The starting design is an 80-residue minibinder with three helices, and its target is a helix-turn-helix domain-containing protein from Actinomycetes, possibly just one domain of it.

Target sequence: MPRHKNTVPLPRTSDPLLTIPEVLAELQVSRSTFDDWRKKGLAPRYSKLPNGQLRVRRSDFDTWLAARVEEVA

Starting design: DAAVRRFIERMPIGLVAYLIRVLKSKIRELQRRHRRLRRQGDLRGAGRTRRRIRRLQRARAIAISVYEEKKAALKAAAAQ

Every structure here, and every gain, loss or tie in binding, is a computational estimate rather than a measurement. Residues belong to the binder unless marked as the target's.

Binder helix 2 lays L15, Y18, L19, V22 and L23 against target L27 and the helical stretch from target R58 to V69. From helix 1, V4 and F7 cover target R68, V69, V72 and A73, while the loop residue P12 rests on target Q28. On helix 3, R52, R55 and L56 gather around target E70.

## Step 1: L19Y

L19, on helix 2, sits against target L65 and V69. The swap to tyrosine is predicted to be strongly affinity-reducing. No reliable bound arrangement emerges, possibly because a large ring with a polar tip fits this nonpolar patch poorly.

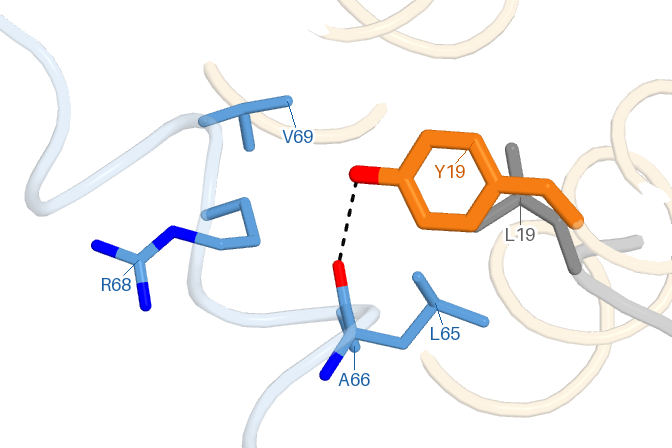
L19Y beside target L65, A66, R68 and V69, with the old side chain in gray, the new one in orange and target residues in blue. Dashes in these pictures mark polar contacts in a single prediction; a bond that most other predictions lack is treated as absent in the text.

## Step 2: V22R

V22, on helix 2, touches target D62. In the V22R variant, the modelled bond with the target is much weaker than in the best design so far. Arginine could in principle pair with that aspartate, but the binder cannot be placed with confidence. The long side chain may lack room.

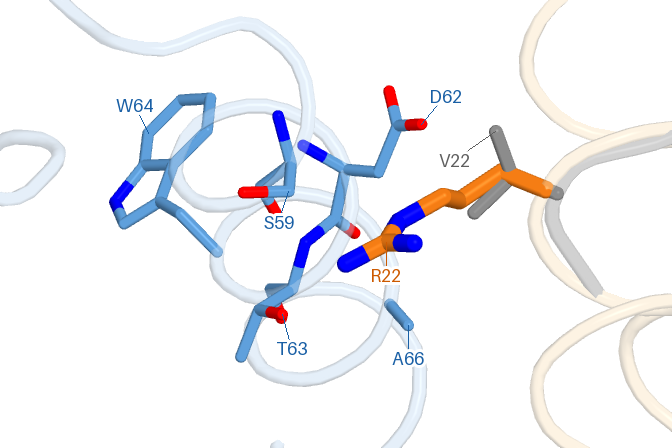
V22R laid onto the earlier design's pose, with target S59, D62, T63, W64 and A66.

## Step 3: P12M

P12 lies in the loop before helix 2 and meets target Q28. P12M is expected to leave the binder holding the target far less tightly. Its pose is uncertain. Proline restricts the backbone, so methionine may loosen the turn that positions the first two helices.

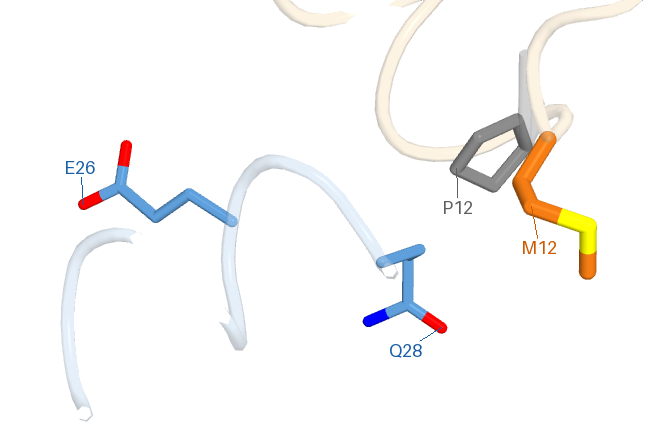
P12M with target E26 and Q28.

## Step 4: R52K

R52, on helix 3, forms a salt bridge with target E70. Per the model, binding after R52K moves sharply downward. Lysine still touches target E70, and R55 now rests against it too, but the bridge from position 52 is gone. Arginine's reach and forked tip seem to matter beyond its charge.

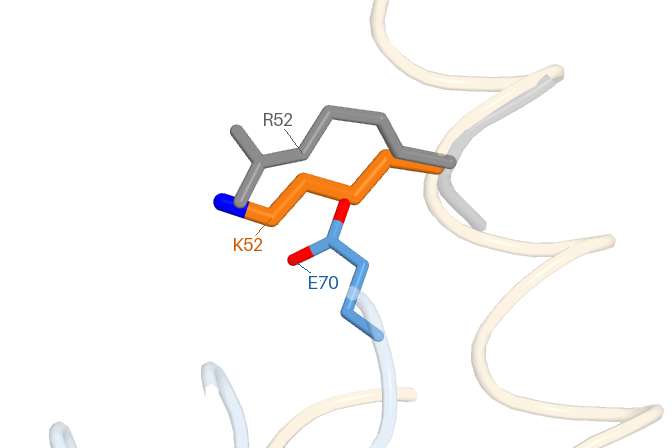
R52K with target E70.

## Step 5: A59W

A59, on helix 3, only grazes target V69. The predicted call for A59W is that it greatly reduces binding. There is no dependable pose to inspect, but tryptophan is plausibly too large for the gap.

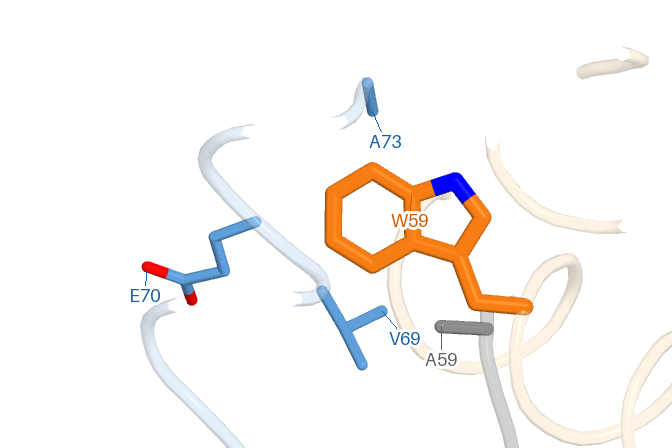
A59W with target V69, E70 and A73.

## Step 6: H34F

H34, farther along helix 2, has no lasting contact with the target. With H34F built in, the target is predicted to find the binder an essentially unchanged partner. Phenylalanine also stays off the interface, which likely explains the tie, although R55 picks up a contact with target A73. The swap is not kept.

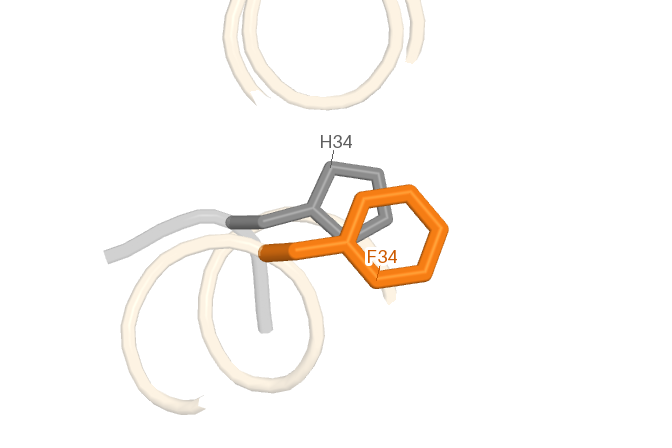
H34F, with no target residue near enough to draw.

## Step 7: A59Y

This swap puts tyrosine in place of A59, the helix 3 residue that brushes target V69. It is computed to be strongly affinity-reducing. The ring reaches target V69, E70 and A73, but V4 loses target V72, L23 loses target A66, and R55 loses its salt bridge to target E70. Taken with A59W, this suggests that bulk here wedges the surfaces apart.

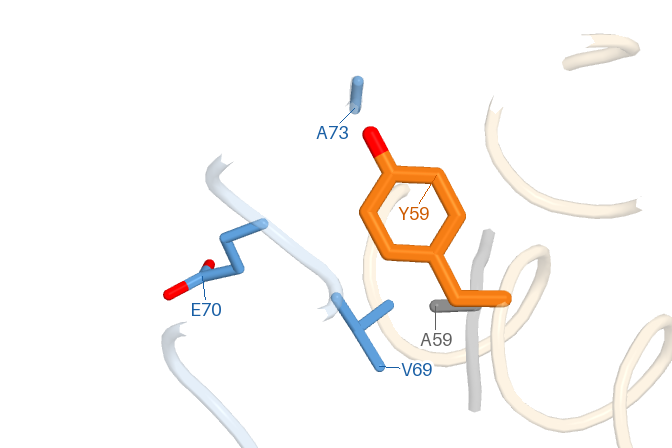
A59Y with target V69, E70 and A73.

## Step 8: L23K

L23, on helix 2, covers target A66. In the L23K variant, predicted binding is far weaker than in the best design so far. No convincing complex forms, perhaps because lysine brings a charge to a nonpolar contact where it would have to shed water.

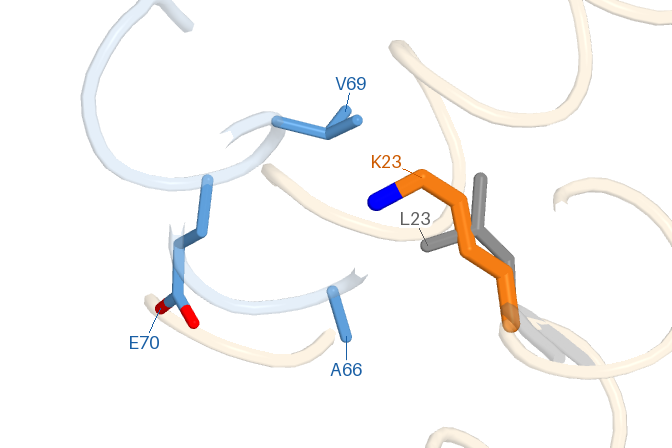
L23K overlaid on the earlier design's pose, with target A66, V69 and E70.

## Step 9: K26L

K26, on helix 2, makes only glancing contact with target A66. By prediction, K26L leaves the binder attached much less tightly. Leucine makes the same faint contact, so the contacts do not explain the drop.

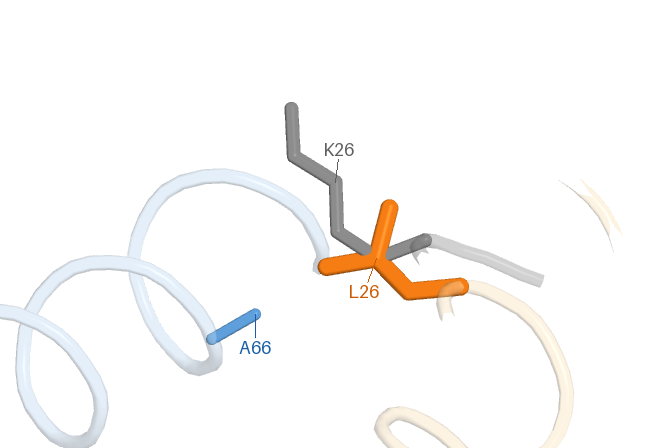
K26L with target A66.

## Step 10: F7L

F7, on helix 1, lies across target R68, V69 and V72. Per the model, binding after F7L moves sharply upward. Leucine keeps the contact with target V69, and R55 gains one with target A73. Though it touches less, the smaller side chain may let the helices settle more comfortably. F7L is carried forward as the best design so far.

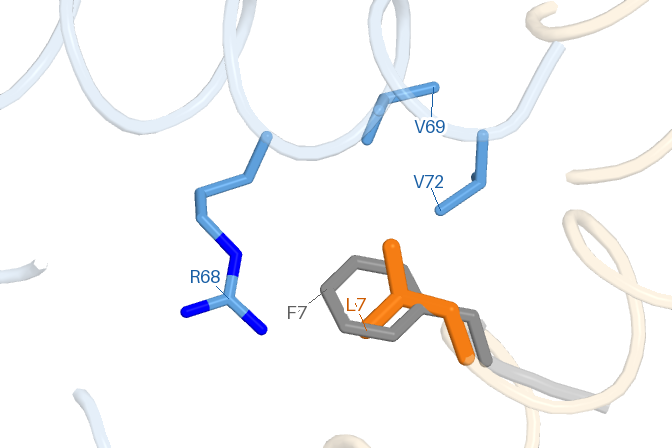
F7L with target R68, V69 and V72.

## Step 11: Y18V

Y18, on helix 2, hydrogen-bonds to target R58 and D62 and leans on both, as well as on target F61. The predicted call for Y18V is a large loss of binding. Valine merely skims target E26, F61 and L65, although L7 gains target V72. A short nonpolar side chain probably cannot replace tyrosine's reach and polar bonds.

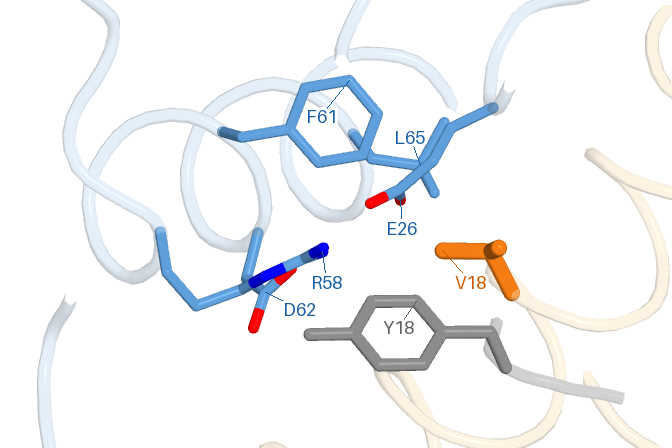
Y18V with target E26, R58, F61, D62 and L65.

## Step 12: E68K

The binder's E68, on helix 3, makes no consistent contact with the target. If E68K is introduced, the target is expected to find the binder about as tight a partner as before. Lysine makes none either, so the charge reversal is likely too remote to matter. It is not retained.

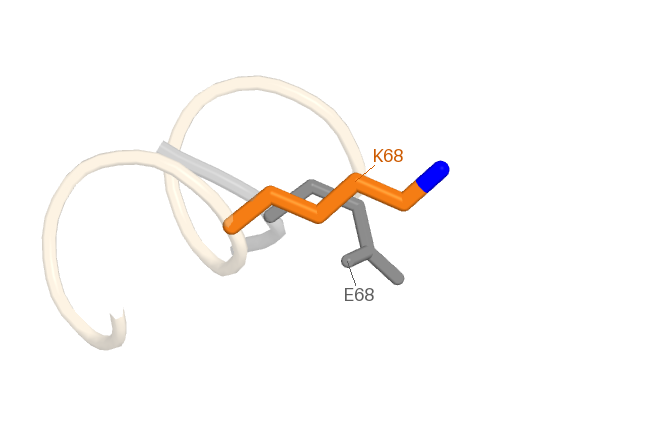
E68K, with no target residue close enough to show.

## Step 13: Y18R

Arginine now replaces Y18, which contacts target F61 and hydrogen-bonds to target R58 and D62. The swap is classed as affinity-enhancing in the prediction. R18 forms a salt bridge with target D62 and lies against target R58, while P12 gains target L27 and L15 gains target L65. The bridge and added packing apparently outweigh the closeness of two positive charges. Y18R joins F7L in the best design so far.

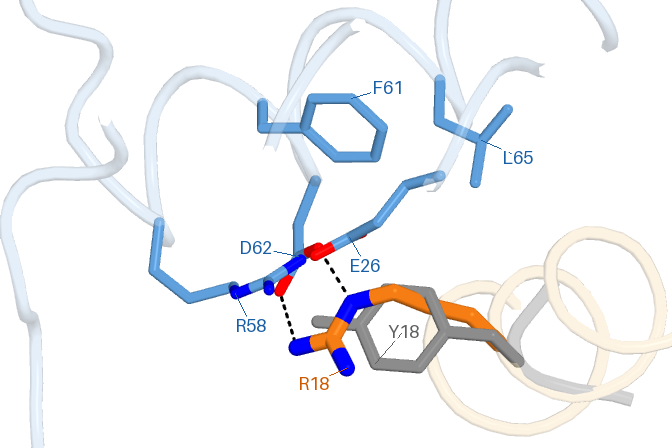
Y18R with target E26, R58, F61, D62 and L65.

## Step 14: V22A

V22 still rests on target D62 from helix 2. In the V22A variant, the computed bond is about as strong as in the best design so far. Alanine keeps that contact, R18 gains target F61 and L65, and P12 loses target L27. A small side chain seems sufficient here, but with no clear gain, valine stays.

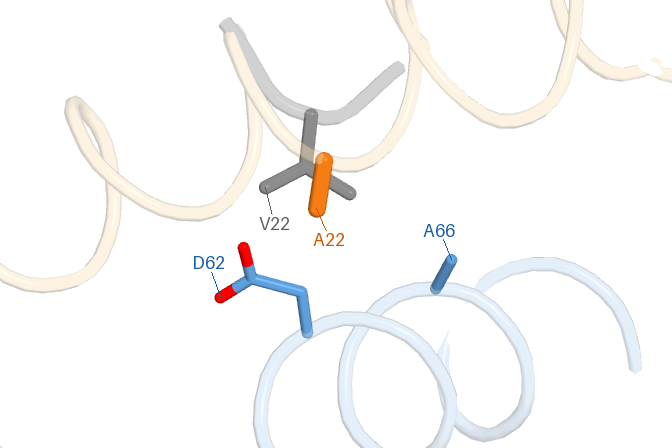
V22A with target D62 and A66.

## Step 15: L19F

L19 nestles against target L65 and V69. L19F is predicted to leave the binder gripping far less tightly. Phenylalanine keeps both contacts, and L7, V22 and L56 gain target R68, A66 and V69, respectively. However, V4 loses target A73 and L7 loses target V69, suggesting that the ring pushes helix 1 out of place.

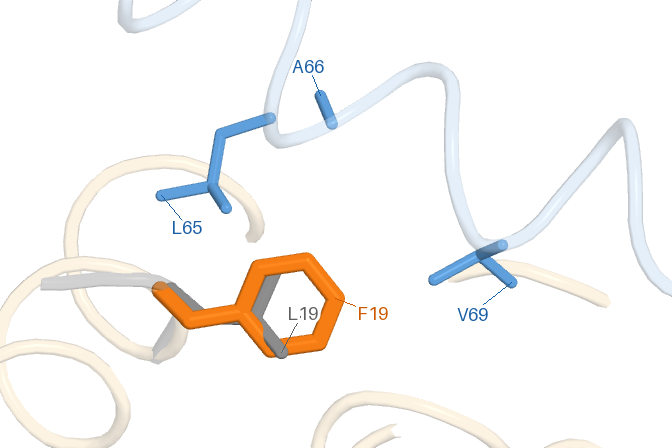
L19F with target L65, A66 and V69.

## Step 16: L56A

L56, on helix 3, leans on target E70. Modelled binding after L56A moves neither clearly up nor down. Alanine has no stable contact with the target, so the leucine's contact seems to contribute little. The swap is not adopted.

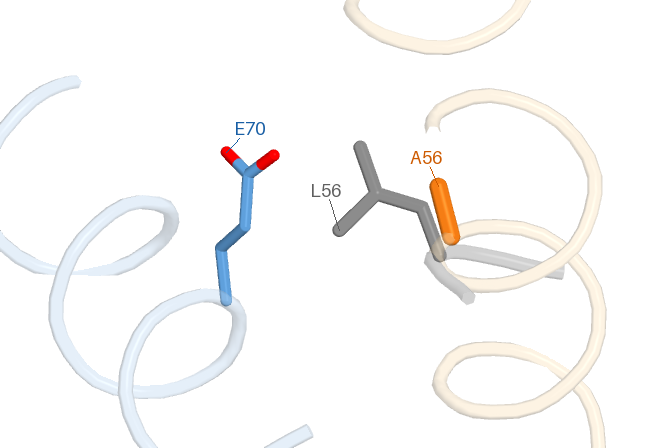
L56A with target E70.

## Step 17: A61E

A61, on helix 3, does not steadily touch the target. The predicted call for A61E is that it does next to nothing to binding. Glutamate also stays clear, presumably in solvent, and P12 loses target L27 at no evident cost. Alanine stays.

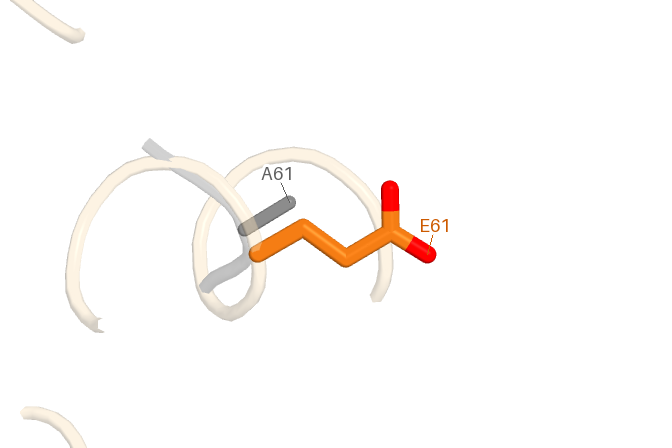
A61E, with no target residue within drawing range.

## Step 18: L19Y

Tyrosine again replaces L19, the neighbor of target L65 and V69, this time in the F7L+Y18R design. With this swap, the target is predicted to find the binder a much looser partner. Y19 touches target L65 and hydrogen-bonds to the backbone of target V69, while V22 gains target A66 and A59 gains target V69. As with L19F, V4 loses target A73 and L7 loses target V69. The hydrogen bond apparently cannot pay for the ring's bulk.

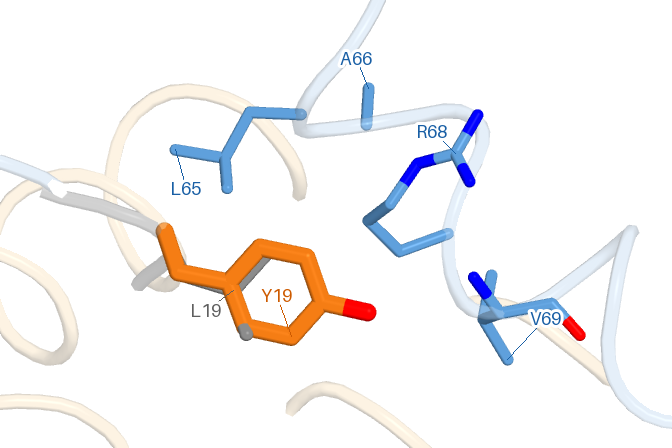
L19Y with target L65, A66, R68 and V69.

## Step 19: I53V

I53, on helix 3, has no persistent contact with the target. I53V is computed to be roughly affinity-neutral. Valine likewise stays off the interface, and the fold seems to tolerate the trim. The swap is not kept.

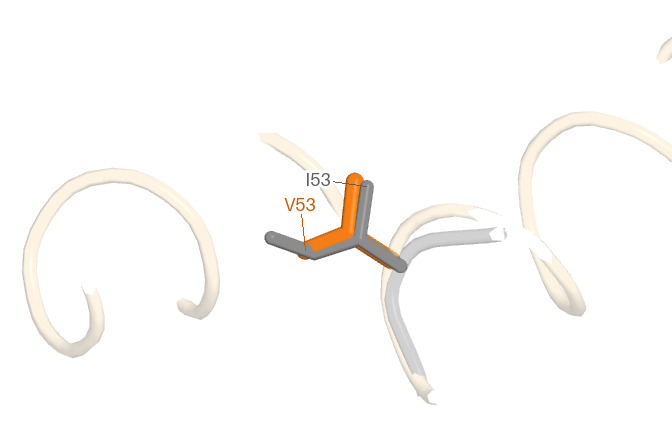
I53V, with no target residue near enough to appear.

## The best design

The best design overall is F7L+Y18R, which is predicted to bind far better than the start and has a confidently modelled interface.

Final sequence: DAAVRRLIERMPIGLVARLIRVLKSKIRELQRRHRRLRRQGDLRGAGRTRRRIRRLQRARAIAISVYEEKKAALKAAAAQ

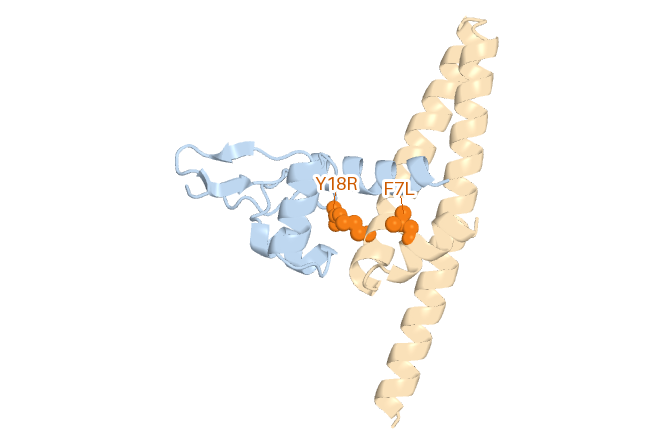
The whole final complex, with the target in pale blue, the binder in pale orange and the side chains changed by F7L+Y18R as orange spheres.

## What this target wants

The predictions favor moderately sized aliphatic side chains along the target's nonpolar strip: V4 on target V72 and A73, L7 on target V69 and V72, L15 on target L27, F61 and L65, L19 on target L65 and V69, and L23 on target A66. Leucine does much better than the aromatic residues tried at positions 7 and 19. V4 and L15 are never varied, so their roles rest on contacts alone.

The predictions also favor arginine opposite the target's acidic residues, with R18 bridging to target D62, and R52 and the untested R55 to target E70. Position 18 appears to need length and a polar tip, and lysine is a poor substitute at 52. Proline is preferred over methionine at 12 and, for unclear reasons, lysine over leucine at 26. Positions 22 and 59 do best kept small.

The changes to avoid, by these predictions, are aromatic rings at 19 or 59, long charged side chains at 22 or 23, and a short nonpolar one at 18. Extra contacts from a bulky residue can come with lost contacts nearby and weaker predicted binding. The swaps tried at 34, 53, 56, 61 and 68 make little computed difference.